The target is a CopG family transcriptional regulator.

Target sequence: MTETTRTTVTLNKSYMRLVEELVDVFGTTKAQVISNIVEYFLNDNKNDALLDKLRARKRKEIPPSDLEVDNKIKKYLSISDKIPFNVFVEHLRLDIDYAVNHLDEWAKRYDFKFIDNKIVVSK

Starting binder sequence: SREMLLEKMRSINRILDRLSRIERRLQELRRASGGGGDEGINEAIRIIRRAIRTLEEIFDIYFEMALDQ

Folding the sequences together gives this model.
Amino acid sequence: MTETTRTTVTLNKSYMRLVEELVDVFGTTKAQVISNIVEYFLNDNKNDALLDKLRARKRKEIPPSDLEVDNKIKKYLSISDKIPFNVFVEHLRLDIDYAVNHLDEWAKRYDFKFIDNKIVVSK
Amino acid sequence: SREMLLEKMRSINRILDRLSRIERRLQELRRASGGGGDEGINEAIRIIRRAIRTLEEIFDIYFEMALDQ
Repeated sequence: MTETTRTTVTLNKSYMRLVEELVDVFGTTKAQVISNIVEYFLNDNKNDALLDKLRARKRKEIPPSDLEVDNKIKKYLSISDKIPFNVFVEHLRLDIDYAVNHLDEWAKRYDFKFIDNKIVVSK
Repeated sequence: SREMLLEKMRSINRILDRLSRIERRLQELRRASGGGGDEGINEAIRIIRRAIRTLEEIFDIYFEMALDQ
């Protein structure tokens, strides 16, 4: 941010409309949104988390119910006995801090362990 | 097939387990050398973490495919 330069860009109208929708989501102005998009594209490994946040905010997504979470956890554990934690949480569509706070409860309820940042079903 | 997807996910997990062990040893080595002053150890940790993230993304692809079946 301390070393910046300015340029002018022309964007397709459909892309500019998307930029406008991202104001107050991924920047305070259209210019800041465009700058942040370029930064995230050039830094690749940030795009997926940002896109997930934008999709959630734009749709006004209803948080999953406890029954929905229960059904999802049971389904995921039926597919693999070892799941990286970030994959597990991403598919639950829950906040990572919320998932961490519930991890001990879930481990007891669904009979898994948390080892090396993975959800591990015994044997 | 479902069996192929499960085998792919298991294979990725084996690699992830080895990378996690390597990272732990590098973190221990960095701690023993006075906390992150060694650029070689810091770079090795960075490379290992990137490899772990990439493999988790590949795991996610197979996981998504298995969920769709």

None of these binders was made or tested, so every structure and effect on binding described here is a prediction.

## Round 1: E64R + A66V

On the binder's second helix, Glu64 packed against and hydrogen-bonded to target His91, while Ala66 only grazed target Ile79. The pair of replacements was predicted to be advantageous and became the best design so far. Arg64 kept the packing without the hydrogen bond, and Val66 rested on Ile79. Fuller hydrophobic contact may have helped, though neither change was tried alone.

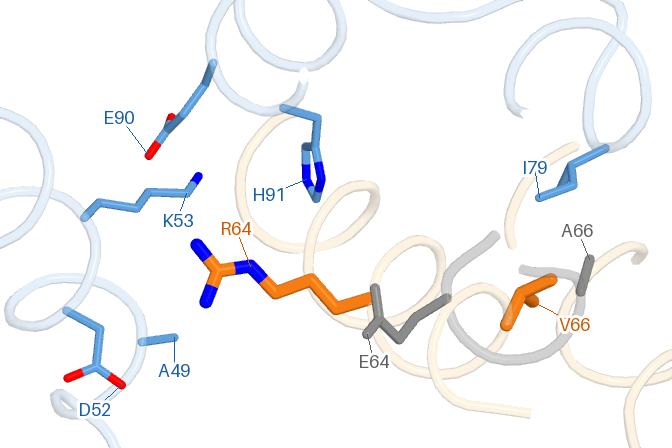
E64R + A66V near target Ile79, Glu90 and His91, with old side chains in gray, new ones in orange and target residues in blue. In every panel, a dashed line is a polar contact in that particular model; the description keeps to bonds found in a majority of the models.

## Round 2: N13H

Asn13, on the binder's first helix, packed on target Lys82 and hydrogen-bonded to its backbone, while its own backbone bonded to target Lys118. Histidine here was predicted to be severely damaging. No reliable binding arrangement emerged, perhaps because the ring could not reproduce the small amide's fit.

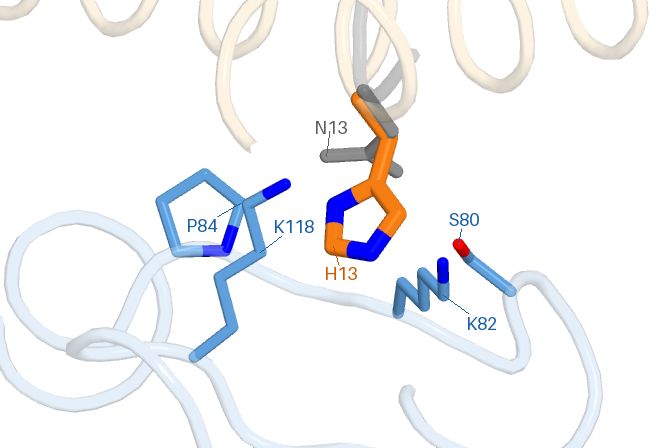
N13H near target Lys82, Pro84 and Lys118, with the binders superimposed.

## Round 3: F59D + F63L

Both phenylalanines lay on the second helix, Phe59 against target Ile83, Pro84 and Val87, and Phe63 against target Tyr76, Ile79, Ile83, Val87 and His91. Replacing them was predicted to be highly damaging, and the binder could not be placed with confidence. Removing two rings and bringing a charge to a hydrophobic patch probably undermined the packing.

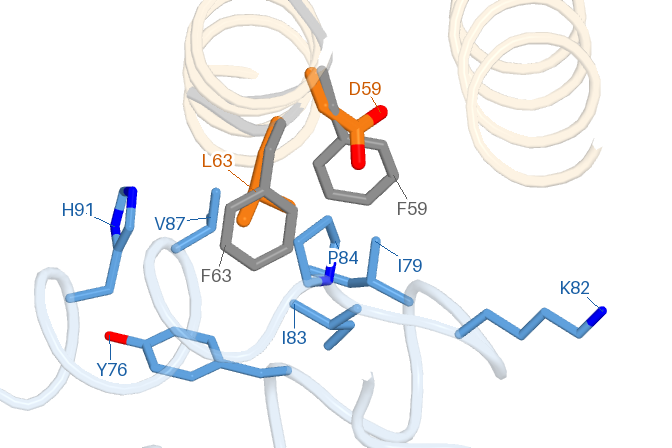
F59D + F63L near target Tyr76, Ile83, Pro84 and Val87, with the binders superimposed.

## Round 4: F59L

This replacement altered only the binder ring covering target Ile83, Pro84 and Val87. It was predicted to be very damaging, leaving the binding mode uncertain. Leucine is also hydrophobic, so the patch appeared to need phenylalanine's size or flat shape.

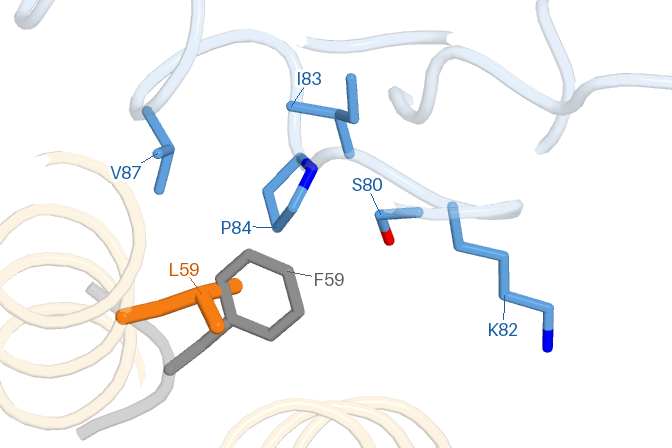
F59L near target Ile83, Pro84 and Val87.

## Round 5: N13S + D17Q

Binder Asn13 bonded to the backbone of target Lys82. One turn along, Asp17 formed salt bridges with target Lys82 and Lys118, close to the like-charged Asp116. Together the replacements were predicted to be severely damaging, with no dependable placement. Serine may have been too short for the backbone bond, and neutral glutamine could not form the salt bridges.

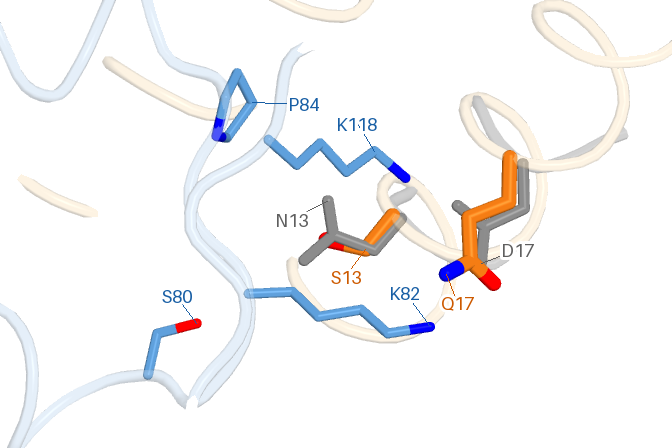
N13S + D17Q near target Lys82 and Lys118, with the binders superimposed.

## Round 6: R24H + F59L + L67E

Binder Arg24 formed a salt bridge with target Asp116, Phe59 covered the patch around target Pro84, and Leu67 packed on target Lys75, Tyr76 and Ile79. The combination was predicted to be highly damaging. No convincing complex resulted, and because F59L had done as much alone, little could be learned about the other two changes.

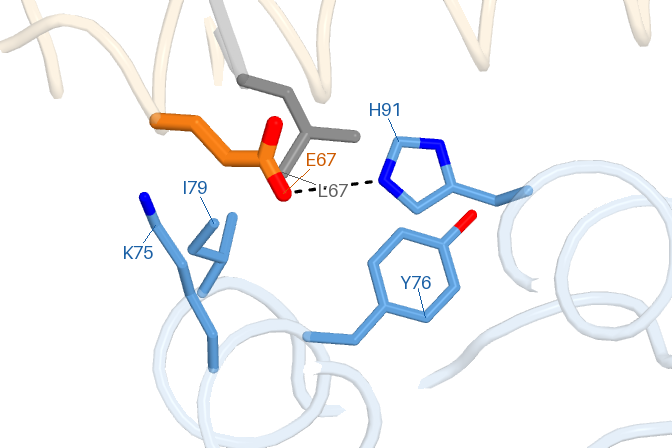
L67E near target Lys75, Tyr76 and Ile79.

## Round 7: F63M

Binder Phe63 sat among target Tyr76, Ile79, Ile83, Val87 and His91. Methionine in its place was predicted to be damaging. Met63 kept most of those neighbors but lost Val87, and binder Ser20 came away from target Asp116. The slimmer, flexible chain probably filled the site less completely than the ring.

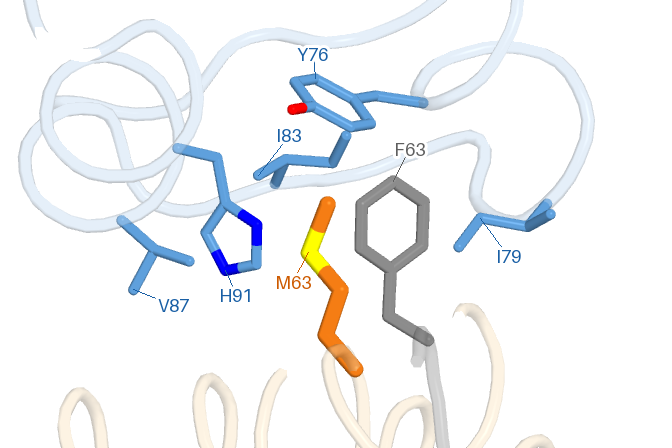
F63M among target Tyr76, Ile79, Ile83, Val87 and His91.

## Round 8: F63N + R64Y

Binder Phe63 occupied the hydrophobic site between target Tyr76 and Val87, and Arg64 leaned on target His91. The prediction for this pair was strongly damaging, with no trustworthy position for the binder. A small polar amide likely suited the site poorly, and the tyrosine's share was unclear.

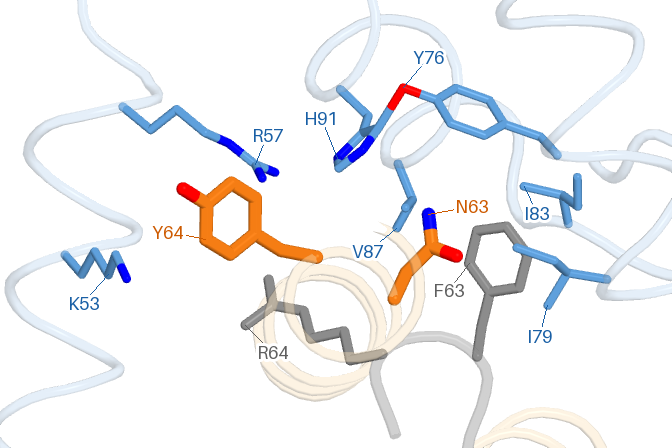
F63N + R64Y near target Tyr76, Val87 and His91.

## Round 9: S20K + E56K

Ser20, on the first helix, touched target Asp116. Glu56, on the second, packed on target Pro84 and hydrogen-bonded to Asn86. Two lysines here were predicted to be very damaging, and the model found no clear docking. Added positive charge may have been unwelcome near target Lys82 and Lys118.

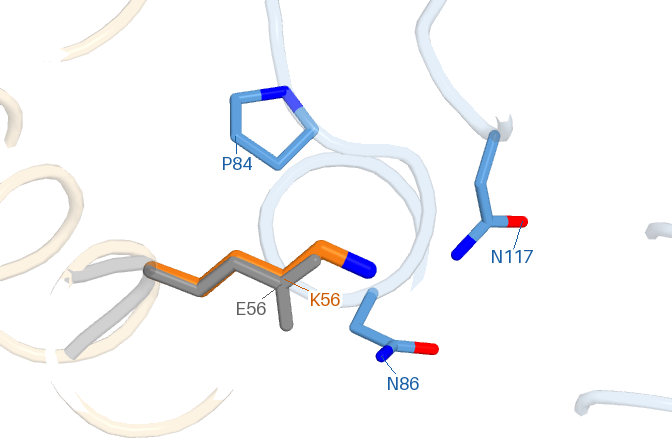
E56K near target Pro84, Asn86 and Asn117, with the binders superimposed.

## Round 10: E56D + F63V + L67R

Along the second helix, Glu56 met target Pro84 and Asn86, Phe63 filled its hydrophobic site, and Leu67 lay on target Lys75, Tyr76 and Ile79. These replacements were predicted to be severely damaging. The binder shifted, putting Asp56 against target Asn117 and Lys118, Val63 on Val100 and Phe114, and Arg67 on Val100 with a salt bridge to Asp104. The new contacts apparently could not make up for the original packing.

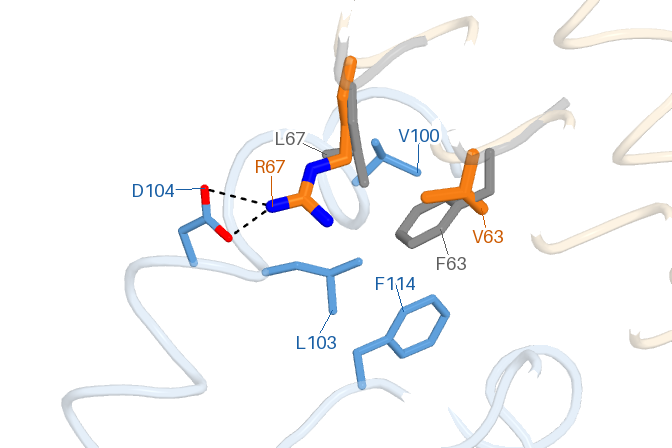
F63V + L67R near target Val100, Asp104 and Phe114, with the binders superimposed.

## Round 11: L6V + F63Y

Leu6, early in the first helix, just brushed target Ile79, while binder Phe63 packed against it and the surrounding residues. The pair was predicted to be highly damaging and yielded no credible complex. Tyrosine's hydroxyl may have lacked room or a bonding partner, although the valine could also have contributed.

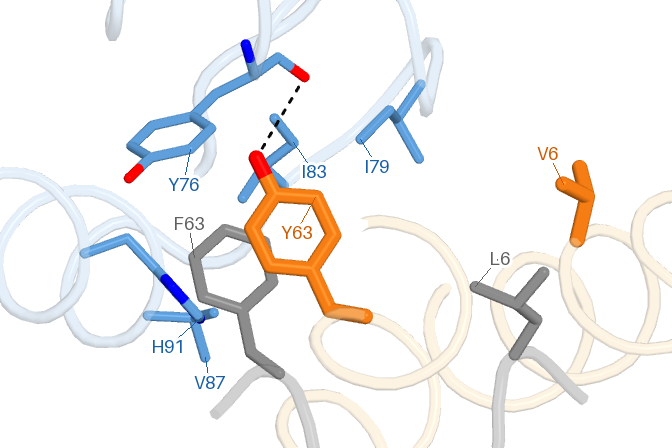
L6V + F63Y near target Tyr76, Ile79 and His91.

## Round 12: D17S + R24M + F63L

Binder Asp17 paired with target Lys82 and Lys118, Arg24 paired with target Asp116, and Phe63 lay between target Tyr76 and Val87. The set was predicted to be tolerated, roughly matching the best design so far without displacing it. However, the binder sat differently: Ser17 grazed target Glu90, Met24 had no stable partner, and Leu63 packed on target Phe85 and Asn117. The contacts did not explain the tie, nor show that the original arrangement could spare these residues.

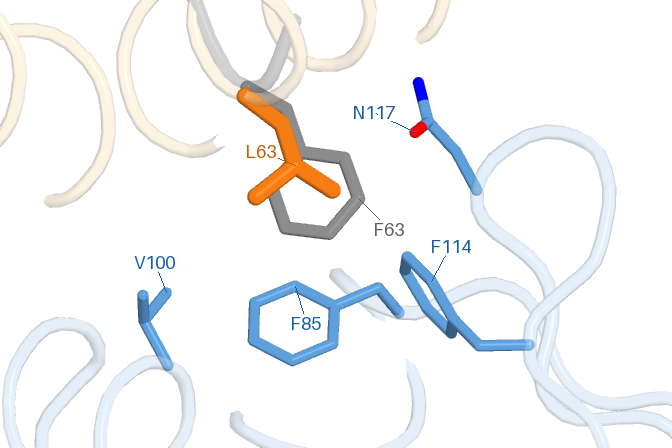
F63L near target Phe85, Phe114 and Asn117, with the binders superimposed.

## Round 13: S20R

Binder Ser20 rested against target Asp116. Arginine was predicted to be damaging here. Arg20 packed on Asp116 without forming a salt bridge, and binder Leu67 gained contact with target His91. The contacts gave no clear cause, but repulsion from nearby target Lys118 was possible.

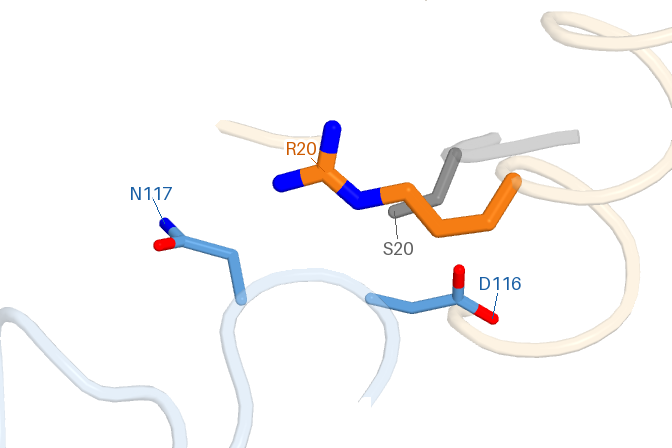
S20R near target Asp116 and Asn117.

## Round 14: L16M

Leu16, on the first helix, packed against target Lys118. This replacement was predicted to be advantageous and was carried forward. Met16 kept the contact, binder Asn13 gained a hydrogen bond to Lys118, and Leu67 reached target His91. Binder Asp17 also no longer lay close to target Asp116. Flexible methionine may have let the helices settle more comfortably.

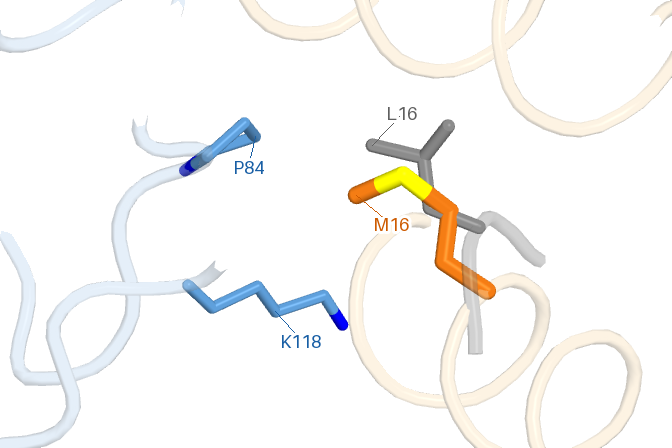
L16M near target Pro84 and Lys118.

## Round 15: L6Q + R24I + E56D

Binder Leu6 lightly touched target Ile79, Arg24 made its salt bridge to target Asp116, and Glu56 packed on target Pro84. Changing all three was predicted to be very damaging, and the binder's placement became unreliable. Losing the bridge and shortening residue 56 were plausible causes, but neither was isolated.

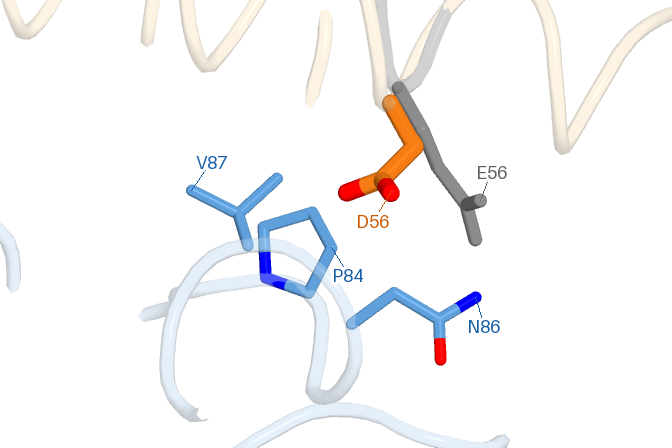
E56D near target Pro84, Asn86 and Val87, with the binders superimposed.

## Round 16: S20D + I48V + D60N

Binder Ser20 touched target Asp116, and Ile48, on the second helix, had no lasting target contact. Asp60 packed on target Val87 and hydrogen-bonded to His91, but lay near the like-charged Glu90. The combination was predicted to be advantageous and became the best design so far.

Asn60 kept its predecessor's contacts and added a hydrogen bond to Glu90, while Val48 stayed off the target. Asp20, though close to Asp116, formed a salt bridge with target Lys118, which lost its bonds to binder Asn13 and Asp17. Relief of repulsion at position 60 and the new bridge could each have helped.

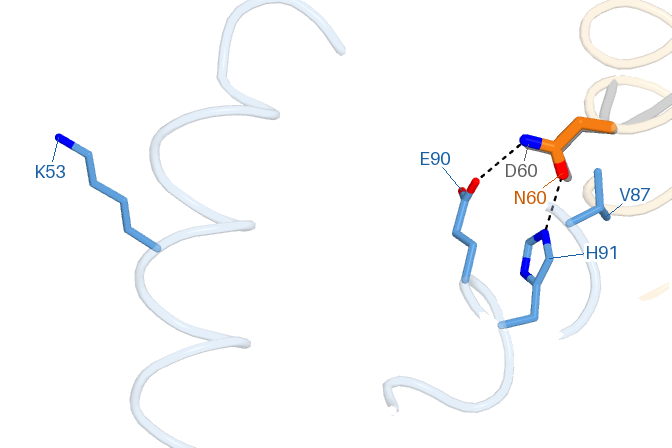
D60N near target Val87, Glu90 and His91.

## Round 17: N13H + D20A + R64N

Binder Asn13 bonded to the backbone of target Lys82, and Asp20 paired with target Lys118. Arg64 packed on target His91 and by now bridged to Glu90. These replacements were predicted to be severely damaging.

His13 kept the backbone bond and also reached target Ile83, Pro84 and Lys118, and binder Asp17 regained its Lys118 bridge. Yet Ala20 lost contact, Asn64 hardly reached His91, and binder Asn60 and Leu67 lost Glu90 and His91, respectively. Those losses probably mattered, although N13H had also been damaging alone, for reasons its contacts here did not reveal.

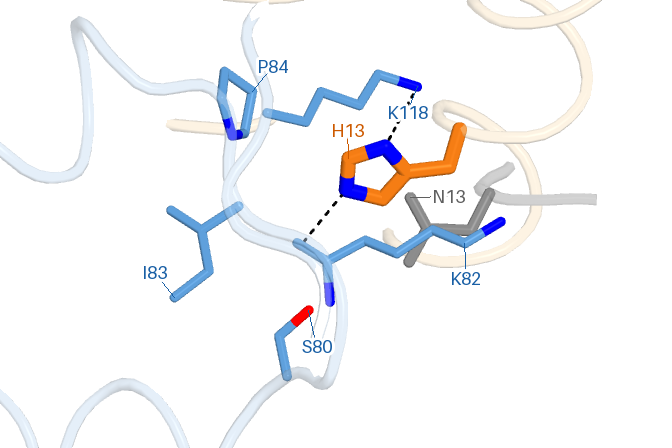
N13H near target Lys82, Ile83, Pro84 and Lys118.

## What the predictions favor

The best design overall came from round 16 and carried L16M + S20D + I48V + D60N + E64R + A66V. It was predicted to be far better than the start, with a confidently modelled interface.

Final binder sequence: SREMLLEKMRSINRIMDRLDRIERRLQELRRASGGGGDEGINEAIRIVRRAIRTLEEIFNIYFRMVLDQ

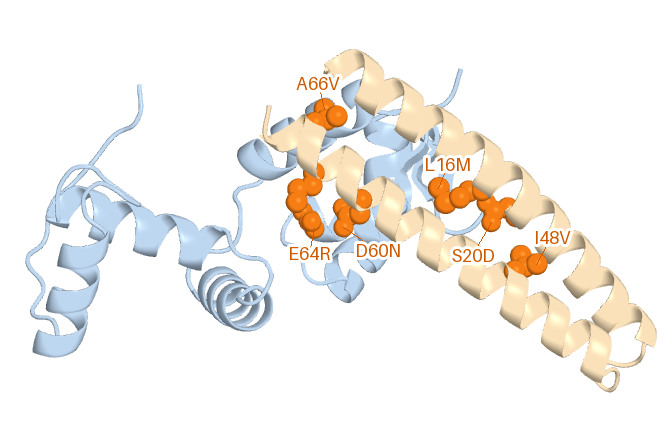
The final complex, with the target in pale blue, the binder in pale orange and side chains that differ from the start as orange spheres.

On the second helix, the predictions favored phenylalanine at binder positions 59 and 63, covering target Tyr76, Ile79, Ile83, Pro84 and Val87. Even single hydrophobic replacements were damaging there. Val66 and Leu67 extended that packing, Glu56 rested on Pro84, and neutral Asn60 and positive Arg64 complemented target Glu90 and His91. The gains at 60, 64 and 66 all came in combinations.

On the first helix, the predictions favored a small amide at 13 for the backbone of target Lys82, and methionine at 16 against Lys118. The best design also placed acids at 17 and 20 for those lysines, and arginine at 24 for target Asp116. The results argued against histidine at 13, positive charge at 20, and smaller or more polar side chains in place of either phenylalanine.